Biochemist: A tyrosine sits on one strand of this site, with aliphatic residues and arginines nearby and a glycine-containing loop alongside. The target is a PilZ domain-containing protein from Massilia, possibly a single domain of it, and the binder is a nanobody, with both chains numbered sequentially.

Target: MTVEQRNSLRRVIKTKALLALDGRGTDSGRTTDVGMDGLGINFPDPVDAGRPGYVRFTVLMEGQPSVVTARVKTQYCIFSQGEFKVGLQFMDLDQSASVVISRYLR

Starting nanobody: EVQLQASGGGLVQAGGSLRLSCAASRSIASMLLLGWYRQAPGKQRELVASISRSGSIEYPDSVKGRFAISRDNAENTVYLQMNSLKPEDTAVYYCNTLDGELEHFWGQGTQVTVSS

This is the structural model for those sequences.
Amino acid sequence: MTVEQRNSLRRVIKTKALLALDGRGTDSGRTTDVGMDGLGINFPDPVDAGRPGYVRFTVLMEGQPSVVTARVKTQYCIFSQGEFKVGLQFMDLDQSASVVISRYLR
Amino acid sequence: EVQLQASGGGLVQAGGSLRLSCAASRSIASMLLLGWYRQAPGKQRELVASISRSGSIEYPDSVKGRFAISRDNAENTVYLQMNSLKPEDTAVYYCNTLDGELEHFWGQGTQVTVSS
């Protein structure tokens, strides 16, 4: 559950995301923010912390969508404002995903 | 759509071994996660083994050290080597793939029965 609080730059991103935790089905949610170290997502239902999986979401820059699919691990799941905010740590960003996210962050 | 055909199940005495195969109708090389699951009567389906596209492998404690998942991309086949089988391993075994769009595909399953 503990997450390093010294995050890199985070930027608001509001898009649909899919999350497939290992051994589970695929759930959809809405992203809140992204950084080089991870991604925040809101879900209507809680998810287990500490579980690996895959996330898929779209980054829109200057009218150009780029789909990011990344290996992740859930770090926390907090109930807030009627939803569950889930923190995801990127475990292994490939070069294309890393470039897309860094450009989005500026 | 991916069609998966699991085979290799059967009746085996405790302590024995079986090798399950799962043939896919499409390339498995691009799948993000390949897995074996099992379901015993009256129980929920549970993960038995998974292997990611990068080669990372996961096993639950109940089978760790006894089961080994592997893949052959050229044959579009996923394998599960099951050693030191116990009666509690009795179940229908299913293979599953997760594609790049995070869609799951399931096989029909193959029965494994371990006699004491």

Structural biologist: Every structure and binding effect here is computed, and nothing is measured. Substituted residues are always the binder's, and their contact partners the target's. Each mutant is built on and compared with the incumbent, the best design so far.

Biochemist: Take E58R, E101L and L102N. E58 in CDR2 grazes D22. In CDR3, E101 brushes L18 and R56, while L102 nestles among L18, A20, Y54, V55 and R56, its backbone hydrogen-bonded to T26.

Structural biologist: The mutant ranks far worse, with no reliable docking. Losing the well-surrounded leucine is a likely cause, but the substitutions are confounded.

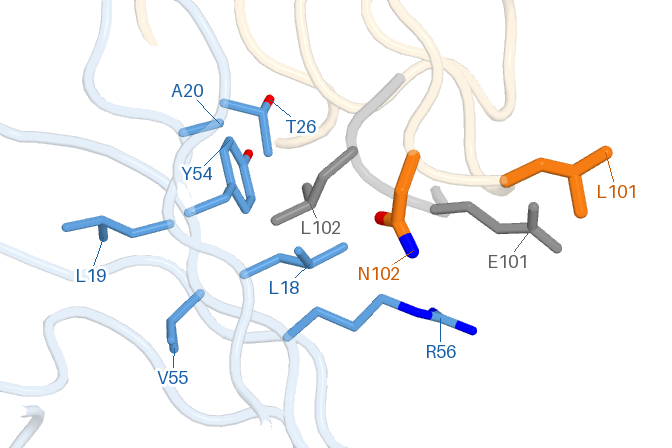
L102N and E101L overlaid on the incumbent's pose near target L18, Y54 and R56, with old side chains gray, new ones orange and target residues blue. Here and below, any dashes link polar atoms that lie close in one sampled model; the text follows the consensus of the predictions, so the two can differ.

Biochemist: And L102N alone, at that same patch?

Structural biologist: Predicted affinity decreases sharply, and the placement is again uncertain. Asparagine is close to leucine in size, but its polar amide probably suits these largely nonpolar surroundings poorly.

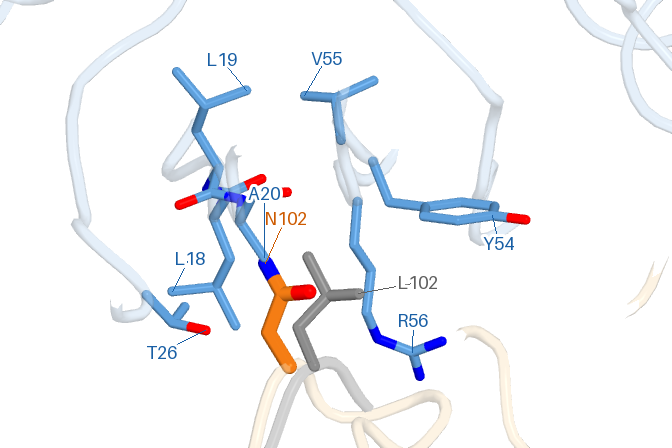
L102N overlaid on the incumbent's pose, near target L18, A20, Y54 and R56.

Biochemist: What about S52Y with L102E? S52 in CDR2 just reaches Y54, and L102 occupies its patch.

Structural biologist: It is predicted to bind far worse, with no dependable complex. Burying a carboxylate is probably costly even beside target R56, though the bulky new tyrosine may contribute.

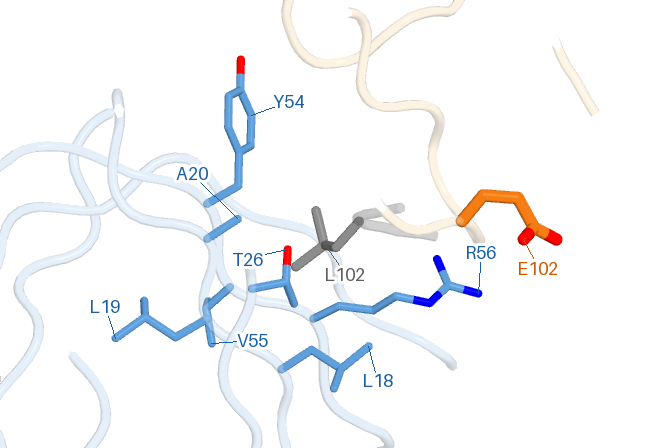
L102E overlaid on the incumbent's pose, near target L18, A20, Y54 and R56.

Biochemist: Next come L32V, S52V and G100S. L32 in CDR1 lies against Y54 and hydrogen-bonds to it through the backbone, S52 grazes it, and G100 in CDR3 has a backbone bond to R56.

Structural biologist: Predicted binding is greatly reduced. No convincing arrangement emerges, so contacts cannot identify the culprit.

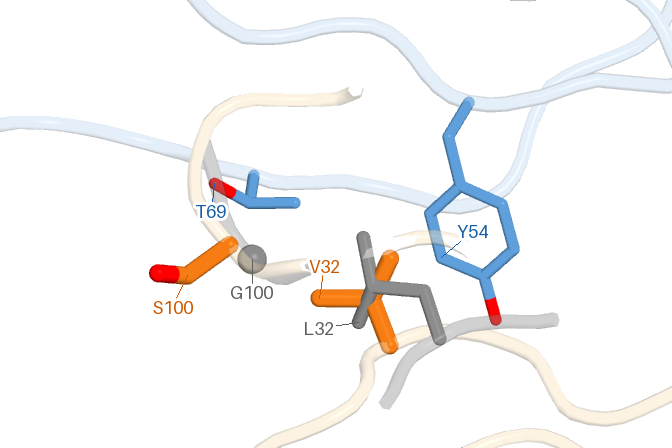
L32V and G100S, with target Y54 and T69.

Biochemist: How do L32F and L102R fare, replacing the leucine against Y54 and the one in the patch?

Structural biologist: They rank much worse, without a trustworthy pose. A positive charge near target R56 seems unfavorable, but the phenylalanine's share is unknown.

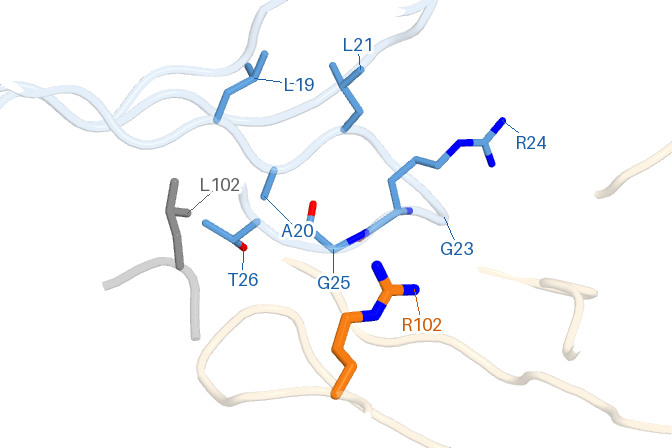
L102R overlaid on the incumbent's pose, near target A20, R24 and T26.

Biochemist: Now L33R. This CDR1 leucine rests against D22.

Structural biologist: Predicted affinity increases, and the mutant becomes the incumbent. R33 hydrogen-bonds to Y54 and lies along both Y54 and R71, despite sharing the latter's charge. The binder also gains salt bridges from E58 to R71 and from E101 to R56, and L98 meets Y54, while H104 loses its bond to T26. Arginine's long stem and polar tip probably suit the tyrosine, and E58 may offset the repulsion.

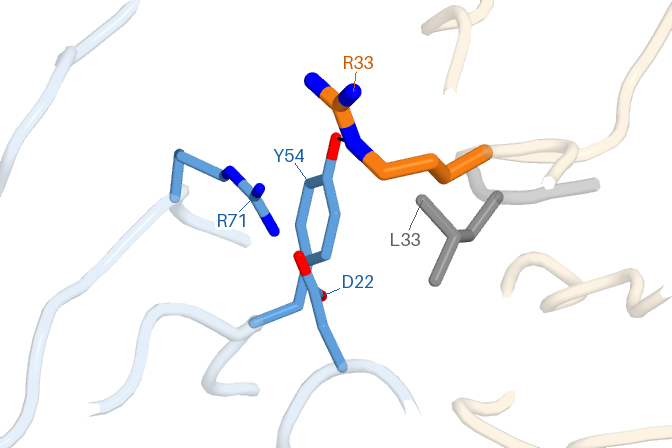
L33R, with target D22, Y54 and R71.

Biochemist: What of S52V with E103L? S52 skims Y54, and E103 in CDR3 skims T26.

Structural biologist: The pair ranks far worse. L103 finds no lasting partner. V52 presses against Y54, while the binder's R33 leaves Y54 and R71 for a salt bridge with D22. H104 regains T26, but displacing the arginine probably costs more.

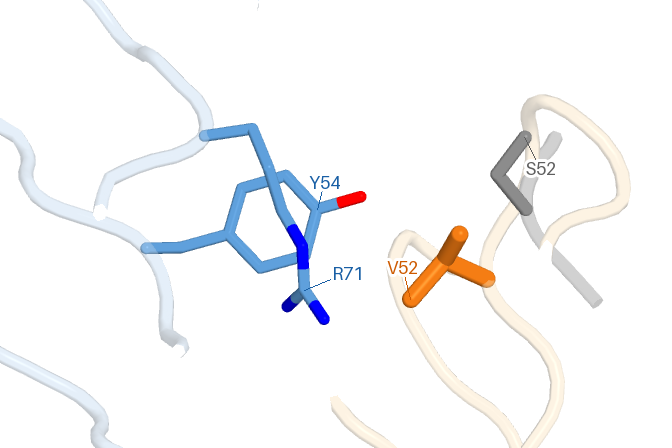
S52V, with target Y54 and R71.

Biochemist: Consider S54K and H104N. The binder's S54 in CDR2 has no regular partner. H104 in CDR3 touches G25 and hydrogen-bonds to the backbone of L21 and R24.

Structural biologist: Predicted binding is improved, so both carry forward. N104 keeps the R24 bond and adds one to T26, while K54 just reaches D92 and D94. A compact amide may fit the loop well, and lysine complements the aspartates, but their contributions cannot be separated.

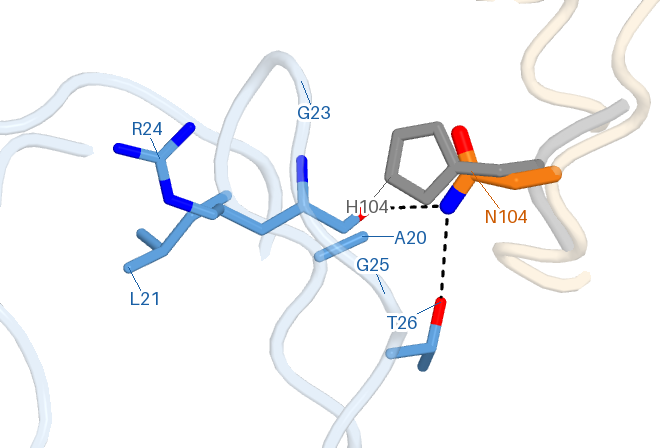
H104N, with target L21, R24, G25 and T26.

Biochemist: Then S30T, S52T and G100P? S30 in CDR1 makes no persistent contact, S52 grazes Y54, and the G100 backbone bonds to R56.

Structural biologist: Predicted affinity decreases steeply. T30 stays free, P100 retains the backbone bond, and T52 brushes Y54 and R71. The binder's R33 again swings to D22, suggesting that a larger residue at 52 crowds it out.

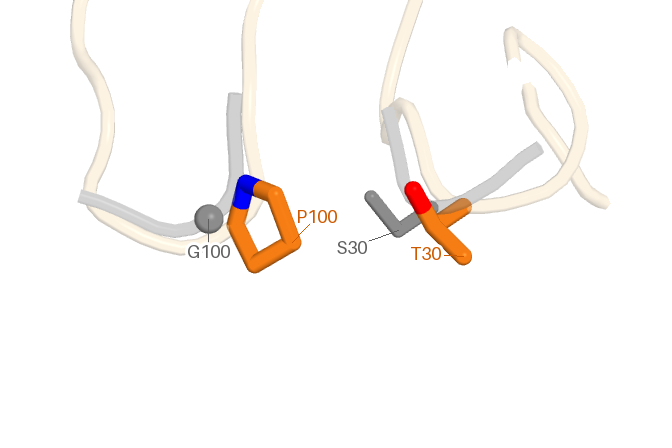
G100P and S30T, with no target residue close enough to draw.

Biochemist: What happens with L34S, S56E and E103R, one in each CDR? None of the three holds a steady contact in the incumbent.

Structural biologist: This mutant ranks better and takes over as incumbent. The new residues make no steady contacts either, and the binder's E101 loses its salt bridge to R56. The contacts do not explain the gain.

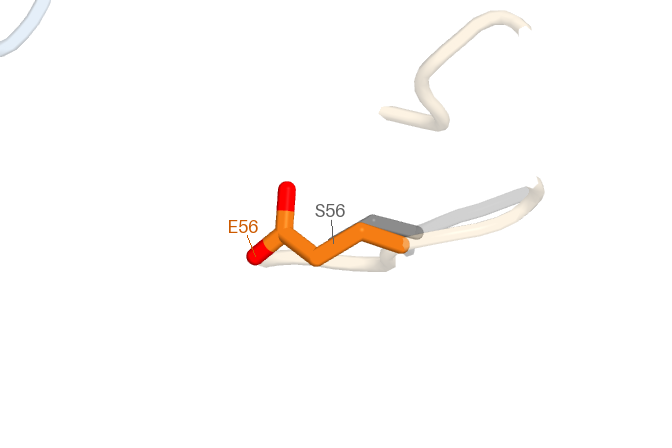
S56E, with no target residue close enough to draw.

Biochemist: How about G100N and L102T, at the backbone link to R56 and the neighboring patch?

Structural biologist: The mutant is predicted to bind much worse. Both backbone bonds survive, but T102 lies against only R56, giving up L18, A20, Y54 and V55. Threonine is probably too short and polar, although N100 may also matter.

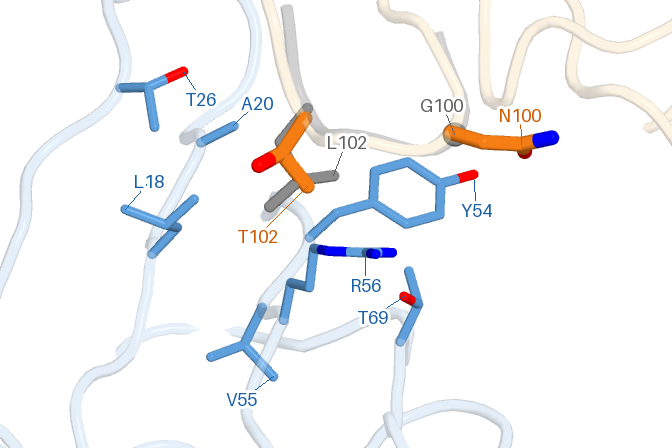
L102T and G100N, with target L18, A20, T26, Y54, V55 and R56.

Biochemist: Take L32G, L98D and N104K. L32 sits against Y54, L98 in CDR3 covers A20 and Y54, and N104 bonds to T26 and the R24 backbone.

Structural biologist: Predicted binding is severely reduced, and the docking is unreliable. Stripping both leucines from the tyrosine and putting a charge there plausibly hurts, but no substitution is isolated.

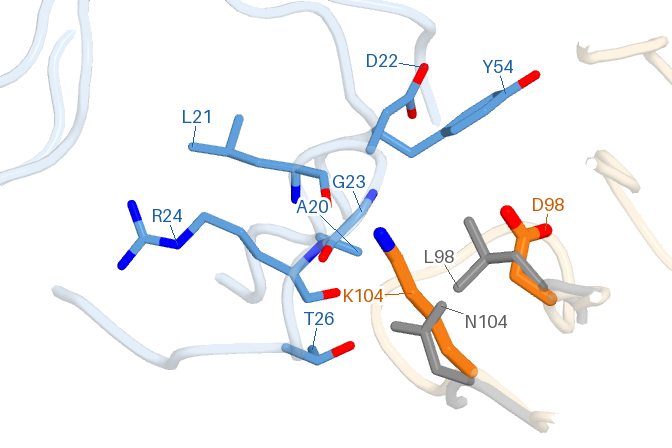
N104K and L98D overlaid on the incumbent's pose, near target A20, R24, T26 and Y54.

Biochemist: And R33L with G100P? R33 engages Y54 and R71, and the G100 backbone bonds to R56.

Structural biologist: That ranks worse. P100 keeps its bond, while L33 touches D22 and Y54 but loses the hydrogen bond and the R71 contact. This fits the earlier preference for arginine, though proline could contribute.

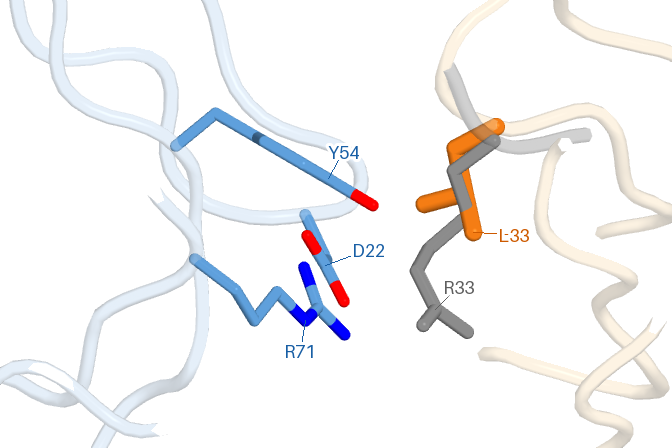
R33L, with target D22, Y54 and R71.

Biochemist: What does L32I do to the packing and backbone bond at Y54?

Structural biologist: Predicted binding is essentially unchanged, and the incumbent stays. I32 still leans on Y54 but lacks the bond, so aliphatic bulk may be what counts here.

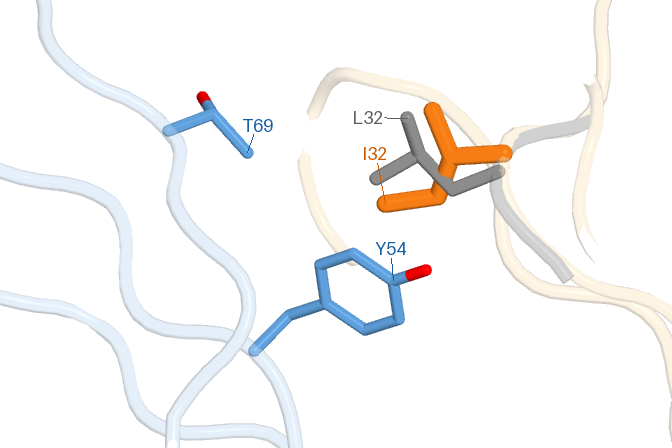
L32I, with target Y54 and T69.

Biochemist: And S52M alone, where serine lightly touches Y54?

Structural biologist: Predicted affinity decreases greatly. M52 settles against Y54 and R71, and the binder's R33 abandons both for D22. With only one substitution, this is the clearest sign that positions 52 and 33 compete for space. Added contacts can cost a more useful one.

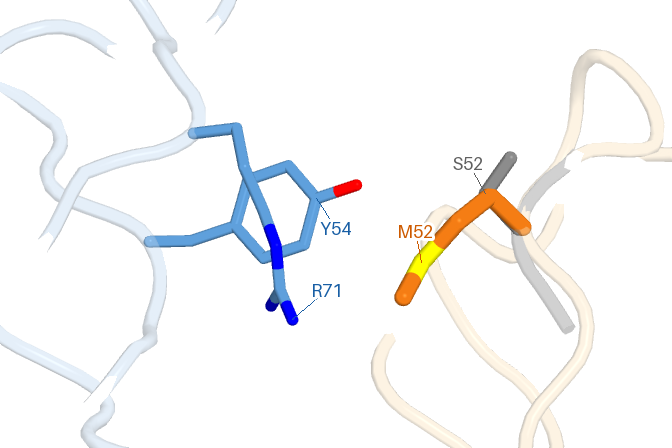
S52M, with target Y54 and R71.

Biochemist: What about L102G, removing the side chain from the patch around L18, A20 and Y54?

Structural biologist: It ranks far worse, with no credible placement. Glycine could still offer a backbone bond to T26, so the leucine side chain appears to be the anchor.

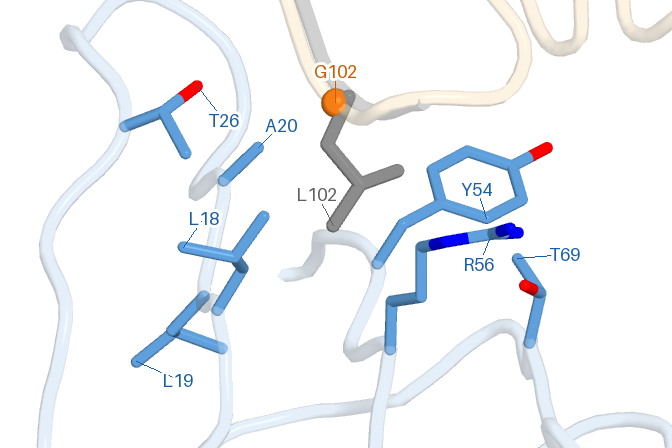
L102G overlaid on the incumbent's pose, near target L18, A20, T26, Y54 and R56.

Biochemist: Now M31F and E58R. M31 in CDR1 has no stable partner, while E58 forms a salt bridge with R71 and sits near the like-charged D22.

Structural biologist: These are predicted to bind far worse. F31 remains unengaged, and R58 pairs with D22 but brings positive charge near R71. The binder's R33 loses its Y54 hydrogen bond and R71 packing, and N104 its R24 bond. Glutamate may be needed to balance the clustered arginines, though M31F is not ruled out.

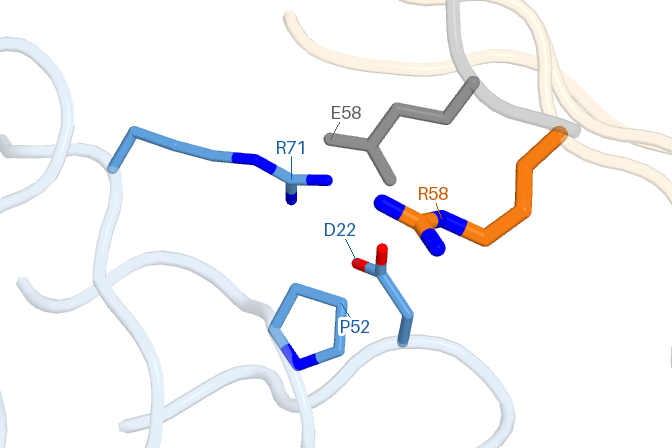
E58R, with target D22, P52 and R71.

Biochemist: How do L102M and N104K compare? L102 fills its patch, and N104 bonds to R24 and T26.

Structural biologist: Predicted binding is much reduced. M102 keeps all the leucine's contacts. K104 lies against A20 and R24 and bonds to the L21 and R24 backbone, but T26 is released, and the binder's W106 leaves G23. Lysine may disturb the fit along this loop, or flexible methionine may anchor less well.

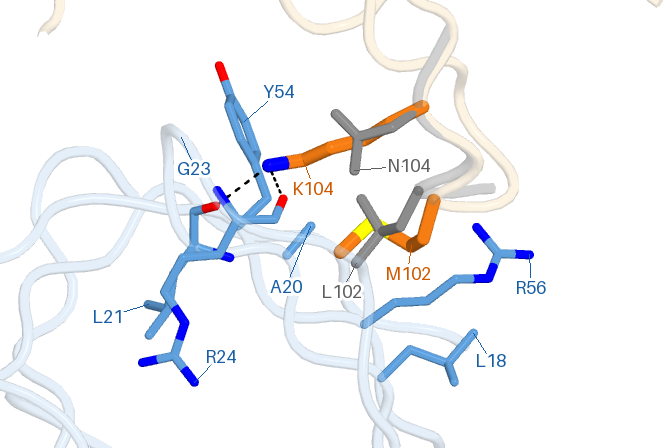
L102M and N104K, with target L18, A20, L21, R24, Y54 and R56.

Biochemist: And L32W, R33G and L102G? All three original residues touch Y54, with R33 also against R71 and L102 in its patch.

Structural biologist: The mutant ranks far worse and has no well-defined pose. L102G is already damaging alone, so little can be inferred about the others.

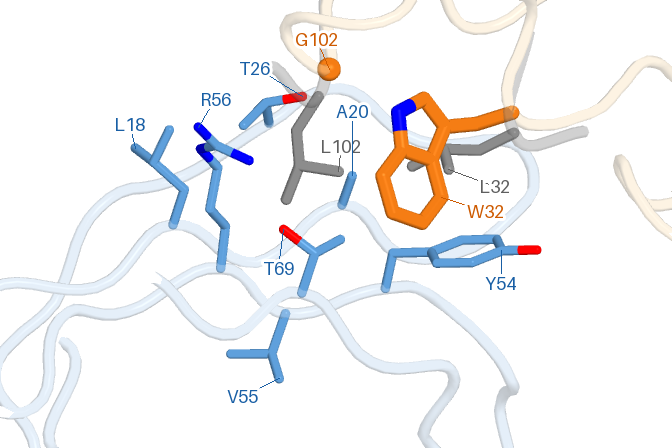
L102G and L32W overlaid on the incumbent's pose, near target L18, Y54, R56 and T69.

Biochemist: Which design comes out best overall?

Structural biologist: The incumbent carrying L33R, L34S, S54K, S56E, E103R and H104N. It ranks far better than the start, and its interface is confidently predicted.

Final nanobody: EVQLQASGGGLVQAGGSLRLSCAASRSIASMLRSGWYRQAPGKQRELVASISRKGEIEYPDSVKGRFAISRDNAENTVYLQMNSLKPEDTAVYYCNTLDGELRNFWGQGTQVTVSS

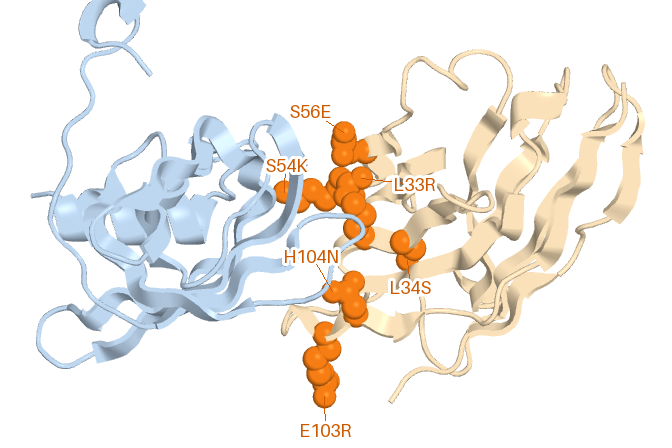
The final complex, with the target pale blue, the binder pale orange and side chains that differ from the start as orange spheres.

Biochemist: So what does this target want from a binder?

Structural biologist: The predictions favor surrounding target Y54 with nonpolar side chains: leucine at binder 102, reaching L18, A20, V55 and R56, leucine at 98, and leucine or isoleucine at 32. They favor arginine at 33 against Y54 and R71, with a small serine at 52 leaving it room and E58 pairing with R71.

At the edges, the best model has the binder's G100 backbone bonded to R56, N104 bonded to R24 and T26, framework Y37 and W106 against G23, and K54 in a salt bridge with D92. None of these is tested alone.

The predictions most clearly disfavor shrinking L102, making it polar, or enlarging S52. Charge at 102 or 98, arginine at 58, lysine at 104 and replacements for G100 also look unfavorable, though that evidence comes only from combined substitutions.